# Nanobody design against an Erysipelotrichaceae alkaline-shock protein

The target was an alkaline-shock protein from Erysipelotrichaceae, possibly a single domain of it. The site spanned helical surface together with neighbouring strands and loops. All structures and effects on binding described here were computed rather than measured, and may be mistaken.

Target sequence: MAQEYIAMNTKEKGLVALSTEVFSSIAAVCVEEDQAVELADKKAFKNAIQSKVVNDRLHIIVNVKVKYNSNVPDVASNLQRKIYENIKHMCDIEPEEIDIRVIGFDFKE

Starting nanobody (VHH): QVQLQESGGGLVQPGGSLRLSCAASGSLSDLLIMGWYRQPPGKQREWVATIRSSRGMKYADSVKGRFAISRDNAKNTVYLQMNDLKPEDTAVYYCNAISIDTLSWGQGTQVTVSS

Modelled complex:
Amino acid sequence: MAQEYIAMNTKEKGLVALSTEVFSSIAAVCVEEDQAVELADKKAFKNAIQSKVVNDRLHIIVNVKVKYNSNVPDVASNLQRKIYENIKHMCDIEPEEIDIRVIGFDFKE
Amino acid sequence: QVQLQESGGGLVQPGGSLRLSCAASGSLSDLLIMGWYRQPPGKQREWVATIRSSRGMKYADSVKGRFAISRDNAKNTVYLQMNDLKPEDTAVYYCNAISIDTLSWGQGTQVTVSS
């Protein structure tokens, strides 16, 4: 069974841990702010984003649709970088893997 | 649910100072991390500063030495002291808070630095 929490840096006393739900929420915000992508399921981002802890390392899968006529590799790389940086800045956690899965295209303008 | 309310924004001349406040209310389980972010006109939101419940502070390179984040845990309030403000600091400033399983954002406060 996958771990639902990831430990933060222990500094003085005890261990502080964050639920994987926090990281899914950060990723959802990153997608919402990116004009070239949208979540595969806008109504339930939990269906589009899976955050798991494997061997004490954070793994995130994000299923998105990409805007018509976009450069898919560049869009995916940019989104991956944004998610990584936001998690690092907000939580001081370096994700082991961020997997951007392009499952379709959005033709709306 | 945690509700965040920013205040202290406004219009200031270059070189001036402002102090932003962000008060947390609602279901205040242990707030572990609070931070400040900003969205300049026509740009995406960017990180400014973060403070941990254990007093760790981190800053974006663009604001080091000019901005200071602080926290009053008794009031569940985070502050951003902004000194030596520059036109490029113009943005809507947002605070956020992270508890064990929840990320919350405020609605933002406008800071405008104009000669």
């Amino acid at each position: 069974m996958a771990q639902e929490y990831i430990a933060m840096n222990t500094k003085e006393k005890g261990l502080v841990a964050l639920s994987t739900e926090v990281f899914s929420s950060i990723a959802a915000v990153c997608v919402e702010e990116d004009q070239a992508v949208e979540l595969a399921d806008k109504k339930a981002f939990k269906n589009a984003i899976q955050s798991k802890v494997v061997n004490d390392r954070l793994h995130i899968i994000v299923n998105v649709k990409v805007k018509y006529n976009s450069n898919v590799p560049d869009v995916a790389s940019n989104l991956q970088r944004k998610i990584y940086e936001n998690i690092k800045h907000m939580c001081d956690i370096e994700p082991e893997e961020i997997d951007i899965r392009v499952i379709g295209f959005d033709f709306k303008e | 649910q945690v509700q965040l309310q920013e205040s202290g924004g406004g219009l200031v001349q270059p070189g001036g100072s402002l102090r932003l406040s962000c008060a947390a209310s609602g279901s205040l389980s242990d707030l572990l991390i609070m931070g400040w972010y900003r969205q300049p006109p026509g740009k995406q939101r960017e990180w400014v500063a973060t403070i941990r419940s254990s007093r760790g502070m981190k800053y974006a390179d663009s604001v080091k030495g000019r901005f200071a984040i602080s926290r009053d845990n008794a009031k569940n309030t985070v502050y951003l002291q902004m000194n030596d403000l520059k036109p490029e600091d113009t943005a809507v400033y947002y605070c956020n808070a992270i508890s064990i399983d929840t990320l919350s954002w405020g609605q933002g406060t406008q800071v405008t630095v104009s000669s």

Numbering runs sequentially along each chain and follows no antibody scheme. Every replacement was made in the nanobody, and each mutant was built on and compared with the baseline, the best design up to that point.

## 1. D101S

D101S ranked lower. In CDR3, Asp101 had sat near the target's Glu21, a pairing of like charges. Serine removed that charge but only grazed target residues Ser19, Glu21 and Val22. Relieving an apparent repulsion brought no benefit, and the contacts did not show why.

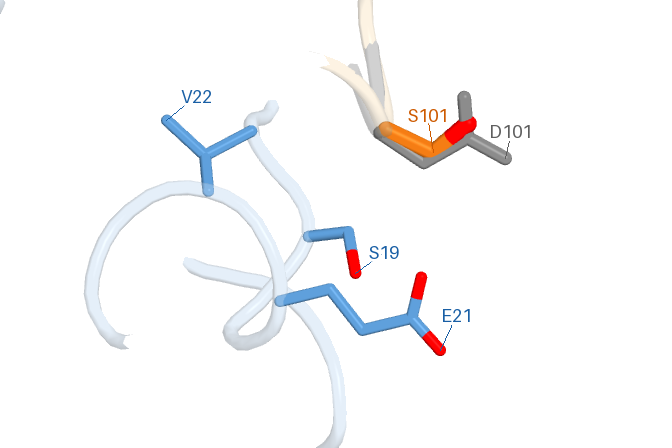
D101S beside target Ser19, Glu21 and Val22, with the old side chain gray, the new one orange and target residues blue. Only one of the repeated predictions is pictured each time, with dashes for its possible hydrogen bonds; the discussion ignores those that don't recur across predictions.

## 2. R55K

R55K left the ranking about where it was. Neither arginine nor lysine held a lasting contact with the target from this CDR2 position, so exchanging one positive side chain for another probably mattered little.

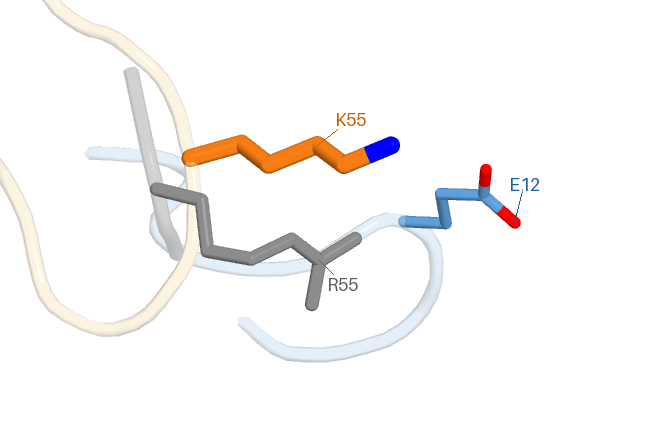
R55K with target Glu12.

## 3. S99L

The S99L mutant ranked below the baseline. Ser99 in CDR3 had only brushed the target's Leu18 and Val22, and leucine did no more. The extra hydrophobic bulk found no new packing, though that alone did not explain the decline.

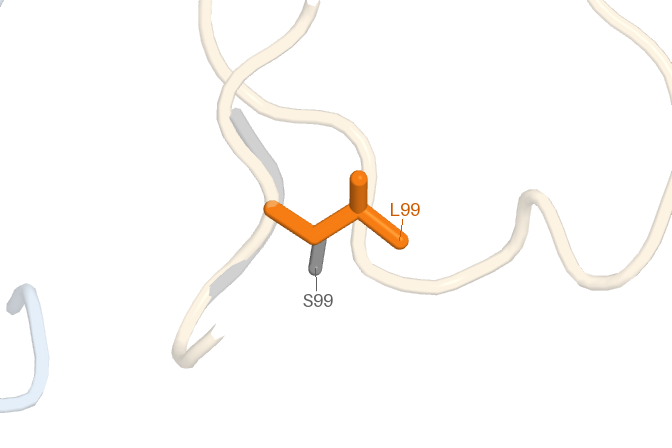
S99L, with no target residue near enough to be drawn.

## 4. I98F and D101S

Together, I98F and D101S ranked far lower. Ile98 in CDR3 had nestled against the target's Leu18, Val22 and Met90, while Asp101 lay near target Glu21. The mutant could not be placed on the target with confidence. A rigid aromatic ring may have fitted that hydrophobic patch poorly, but D101S was already unfavorable alone and I98F was never tested separately.

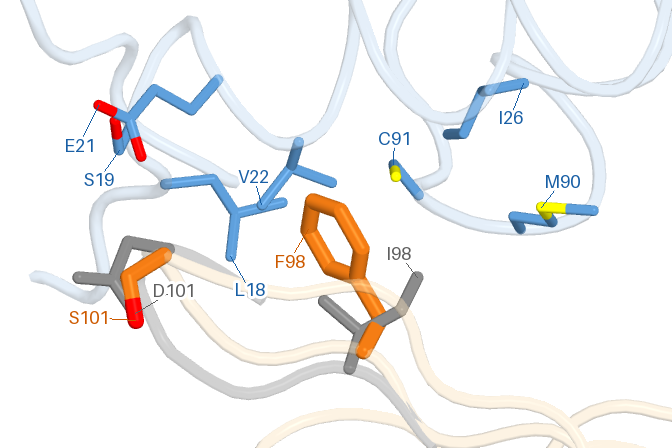
I98F and D101S laid onto the earlier design's pose, with target residues including Leu18, Glu21, Val22 and Met90.

## 5. R52K and I100A

Combining R52K with I100A made no appreciable difference to the ranking. In CDR2, lysine preserved Arg52's packing against target Met8 and added a salt bridge to target Asp92. In CDR3, alanine lost Ile100's contact with target Tyr5 but retained the main-chain hydrogen bond to target Ser19, which needs no side-chain atoms. Gain and loss may have cancelled.

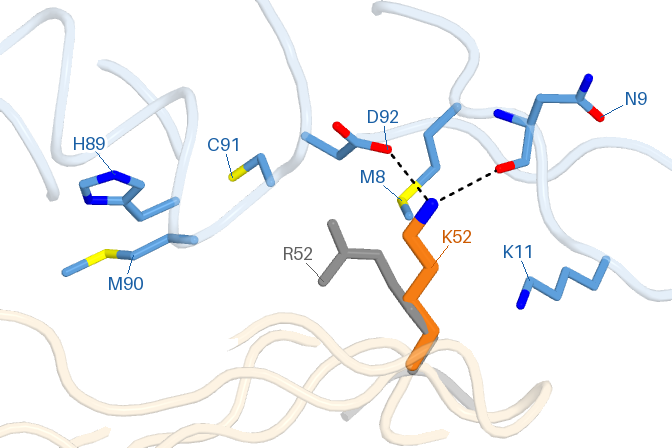
R52K with target residues including Met8, Asn9 and Asp92.

## 6. K58I and N96R

With K58I and N96R, the design ranked much lower. Lys58 in CDR2 had formed a salt bridge with the target's Asp92, and Asn96 in CDR3 had lightly touched target Met90. No reliable binding geometry emerged for the mutant. Isoleucine cannot form that bridge, and arginine put a charge near a hydrophobic side chain, so either could have been responsible.

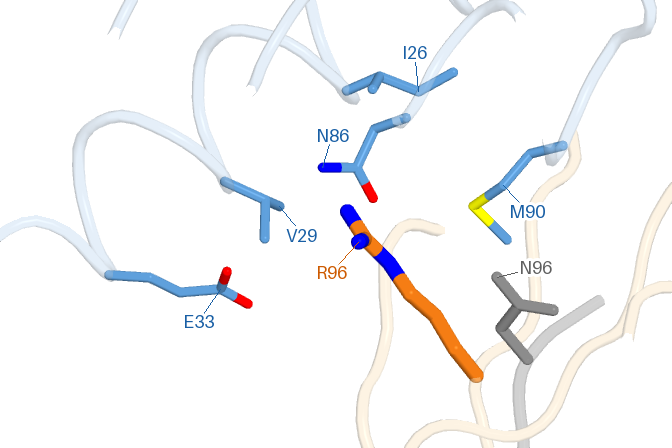
N96R with target residues including Ile26, Val29 and Met90.

## 7. R55N and S99T

R55N with S99T ranked roughly level with the baseline. Position 55 still had no stable partner on the target, and threonine, like Ser99, only skimmed target Leu18 and Val22. These peripheral positions appeared to tolerate modest polar side chains.

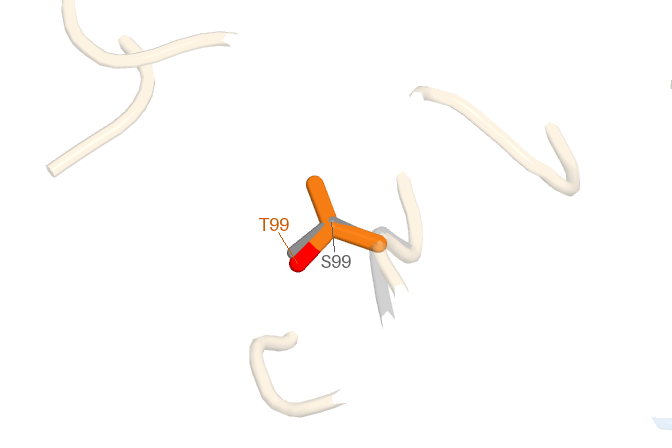
S99T, with no target residue within drawing range.

## 8. T50N and L103I

The ranking fell sharply for T50N with L103I. Thr50 in CDR2 had hydrogen-bonded to the backbone of target His89, and Leu103 in CDR3 had rested on the target's helical Ser25 and Ile26. The mutant's placement was too uncertain to assign contacts. Asparagine changes hydrogen-bond reach and isoleucine branches closer to the backbone, and either shift in shape might have spoiled the fit.

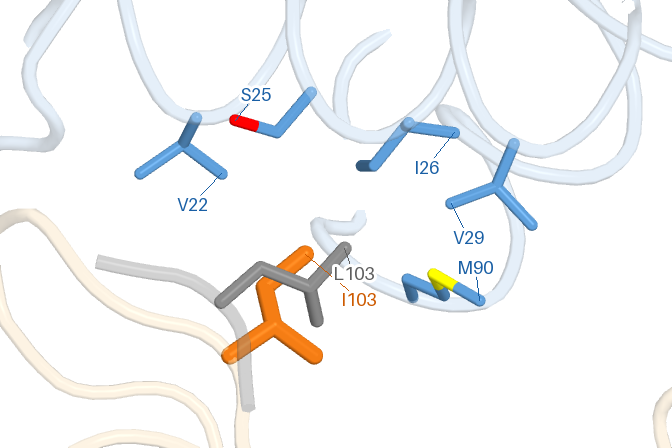
L103I with target residues including Ser25, Ile26 and Met90.

## 9. L32I and I33T

The CDR1 pair L32I and I33T ranked much like the baseline. Ile32 kept leucine's contact with the target's Val16 and also reached target Met8. Meanwhile the smaller, more polar Thr33 gave up isoleucine's packing on Met8, only grazing it and target Met90. One position may have compensated for the other.

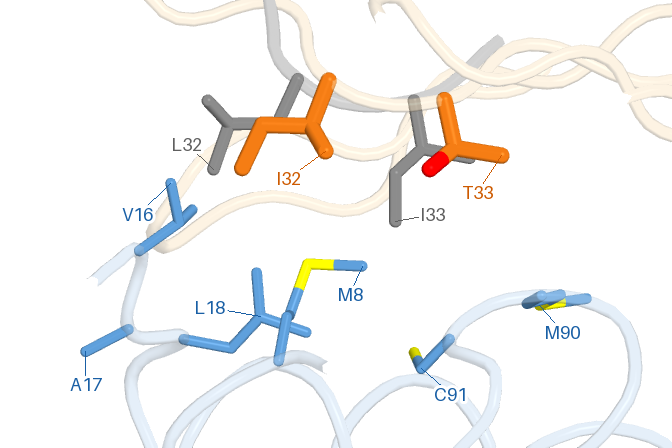
L32I and I33T with target residues including Met8, Val16 and Met90.

## 10. I33W

I33W on its own ranked far lower. Ile33 had lain against the target's Met8, whereas the tryptophan mutant yielded no trustworthy complex. Since threonine had been tolerated alongside L32I, the likeliest problem was too little room for a large indole ring.

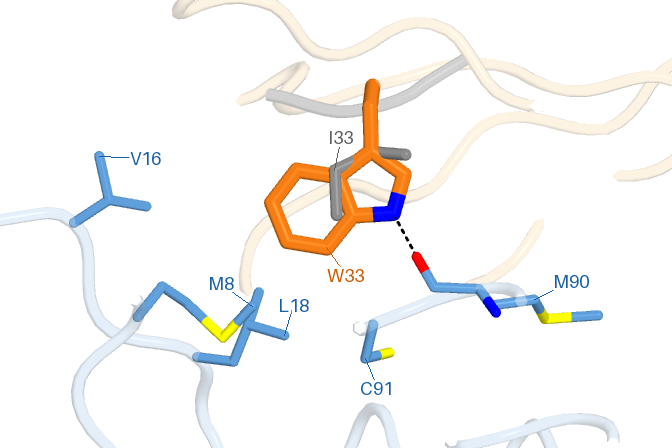
I33W with target residues including Met8, Leu18 and Met90.

## 11. T50R

T50R ranked higher and became the baseline. Arginine traded threonine's hydrogen bond to the target's His89 backbone for packing on target Met90 and a salt bridge with target Asp92. Its long hydrocarbon stem and charged tip plausibly suited these adjacent hydrophobic and acidic residues.

Elsewhere in the nanobody, Tyr37 gained a hydrogen bond to target Asn86, and Lys58 one to the backbone of target Lys88. Trp47 picked up contact with Met90 as Trp105 lost it.

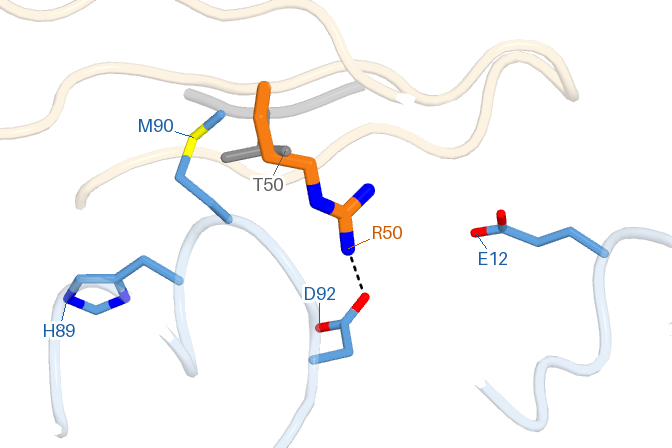
T50R with target Glu12, His89, Met90 and Asp92.

## 12. N96F and I100V

Adding N96F and I100V ranked higher again, and both were carried forward. Where Asn96 had scarcely reached the target's Met90, phenylalanine packed against it. Valine preserved Ile100's contact with target Tyr5 and its main-chain bond to target Ser19. An aromatic ring against methionine was the more evident gain, although neither replacement was tested alone.

The nanobody's Trp105 regained Met90, while its Ile33 and Trp47 lost that contact and its Ser54 lost a hydrogen bond to target Glu12.

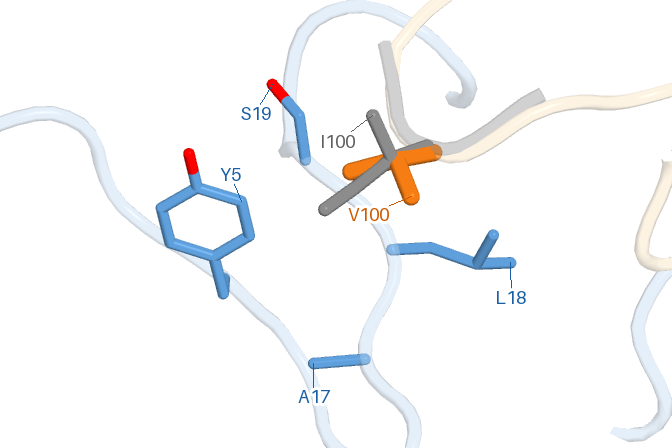
I100V with target Tyr5, Ala17, Leu18 and Ser19.

## 13. L103Q

L103Q ranked lower. Leu103 had covered the target's Ser25, Ile26 and Met90. Glutamine still lay against Ser25 and Ile26 and hydrogen-bonded to both the side chain and backbone of Ser25, but it lost Met90, as did the nanobody's Ile98. The new polar bonds apparently did not repay the lost hydrophobic packing.

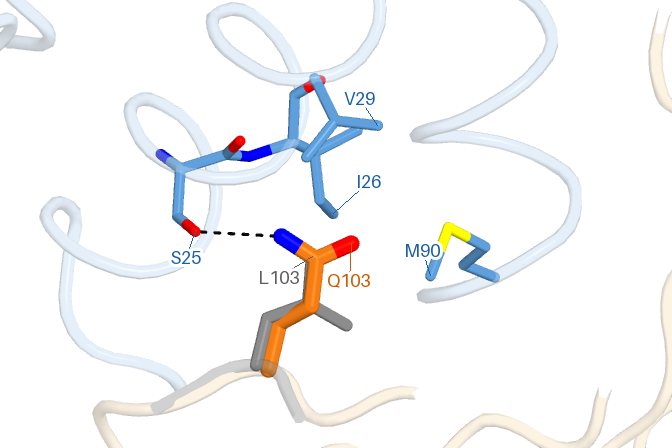
L103Q with target Ser25, Ile26, Val29 and Met90.

## 14. R50A and F96N

A mutant carrying R50A and F96N ranked far below the baseline. In that baseline, Arg50 was only in light contact with the target's His89, Met90 and Asp92, and alanine merely brushed His89. Restoring Asn96 gave up phenylalanine's packing on Met90. That loss was the more visible one, but truncating position 50 may also have contributed.

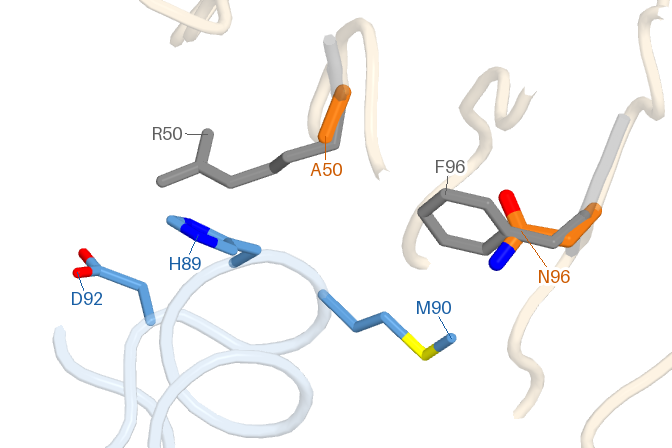
R50A and F96N with target His89, Met90 and Asp92.

## 15. R50T and S54D

R50T paired with S54D ranked higher, giving a new baseline. In place of the loosely engaged arginine, Thr50 restored the hydrogen bond to the target's His89 backbone and packed on target Met90. Also in CDR2, Ser54 had lacked a lasting contact, whereas aspartate, a good acceptor, hydrogen-bonded to the backbone of target Lys11. The nanobody's Ile33 also recovered Met90.

The credit could not be divided between the replacements. Arginine's earlier advantage at position 50 may have depended on the surrounding residues.

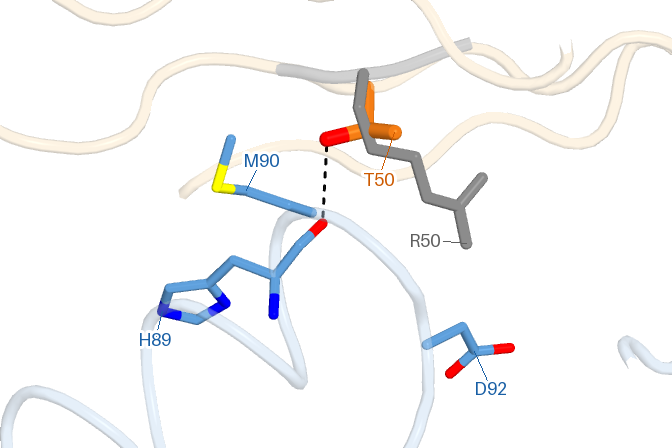
R50T with target His89, Met90 and Asp92.

## 16. T102A

The ranking hardly moved with T102A, and the baseline stayed. Threonine and alanine both made only glancing contact with the target's Val22, suggesting that this CDR3 side chain contributed little.

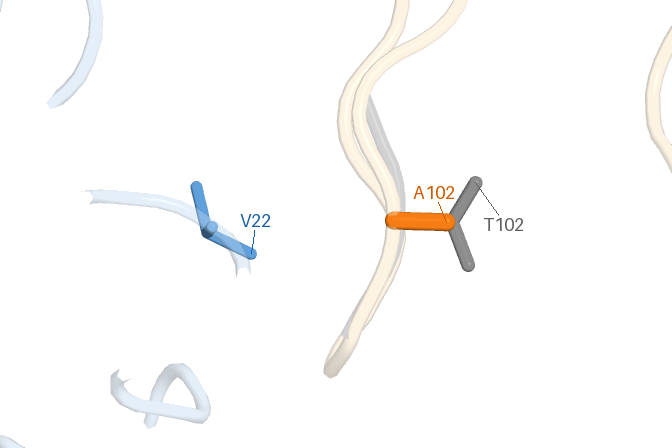
T102A with target Val22.

## 17. S53L

S53L also ranked about even and was not kept. Neither residue engaged the target consistently from this CDR2 position, so leucine apparently had nothing to pack against. The nanobody's Lys58 came near the like-charged target Lys88, without evident cost.

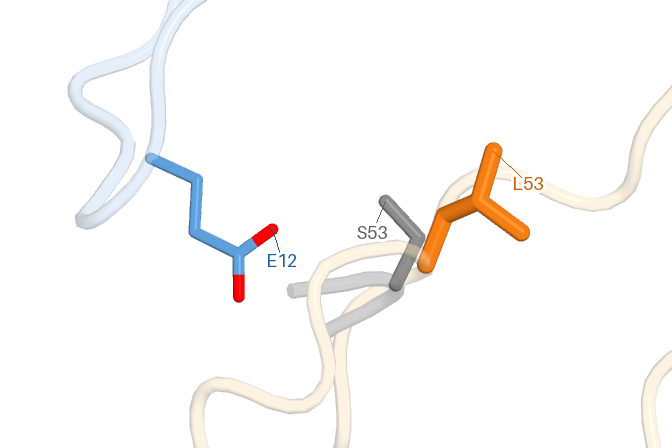
S53L with target Glu12.

## 18. R52N

For R52N, the ranking was essentially unchanged. Arg52 had hydrogen-bonded to the backbone of the target's Asn9, while the shorter asparagine only grazed that residue and target Met8. The bond seemed dispensable, though the baseline retained arginine.

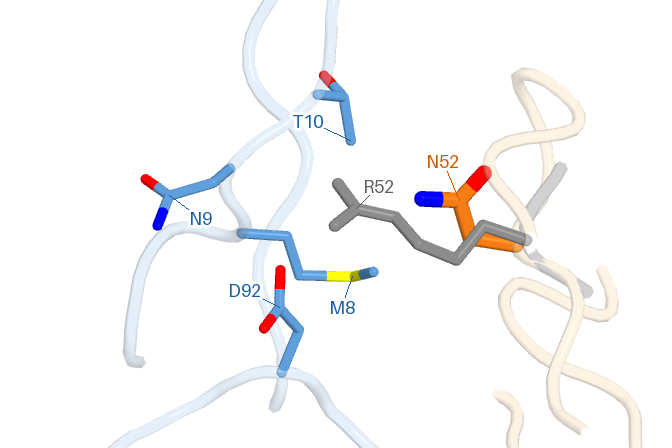
R52N with target Met8, Asn9, Thr10 and Asp92.

## 19. L32S and D101N

L32S together with D101N ranked lower. Leu32 had packed against the target's Met8 and Val16, but serine only just reached Val16. Asn101 removed the like-charge pairing with target Glu21 and lightly touched it, Ser19 and Val22. Lost hydrophobic contact was a plausible cause, yet the earlier D101S result left the loss of aspartate under suspicion too.

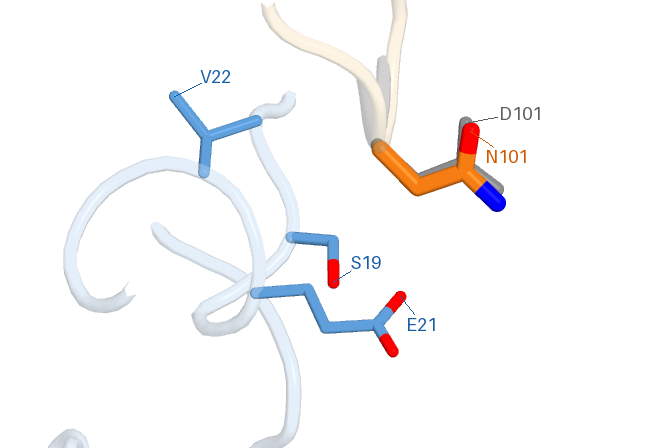
D101N with target Ser19, Glu21 and Val22.

## Final design

The best design was mutant 15, which differed from the start by S54D, N96F and I100V, position 50 having returned to threonine. It ranked far higher than the starting nanobody, and its interface was predicted with confidence.

Final sequence: QVQLQESGGGLVQPGGSLRLSCAASGSLSDLLIMGWYRQPPGKQREWVATIRSDRGMKYADSVKGRFAISRDNAKNTVYLQMNDLKPEDTAVYYCFAISVDTLSWGQGTQVTVSS

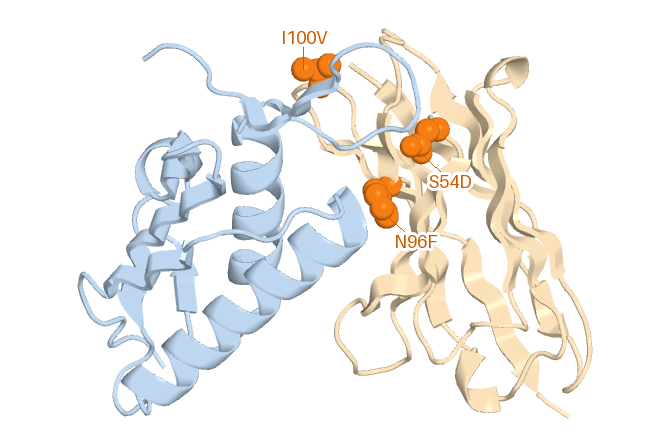
The final complex, with the target pale blue, the nanobody pale orange and side chains that differ from the start as orange spheres.

## What the target wants from a binder

The predictions favored hydrophobic packing around the target's Met90, supplied by the nanobody's Ile33, Tyr37, Thr50, Phe96, Ile98, Leu103 and Trp105. An aromatic ring appeared to suit position 96, and aliphatic side chains positions 33, 98 and 103. At the target's strands, nanobody Leu32 covered Val16, while Val100 met Tyr5 and made a main-chain bond to Ser19.

Around this core, the modelled interface used hydrogen bonds from nanobody Thr50, Asp54 and Lys58 to the target backbone at His89, Lys11 and Lys88, respectively. Nanobody Arg45 and Lys58 supplied positive charges for target Glu33 and Asp92, and framework Trp47 lay against target His89. Nanobody positions 52, 53, 55 and 102 tolerated the replacements tried.

The predictions disfavored tryptophan at nanobody position 33, leucine at 99 and glutamine at 103, and less certainly phenylalanine at 98, arginine at 96 and serine at 32, which were tested only in pairs. They also favored keeping Asp101 despite the nearby target Glu21, since every mutant that replaced it ranked lower.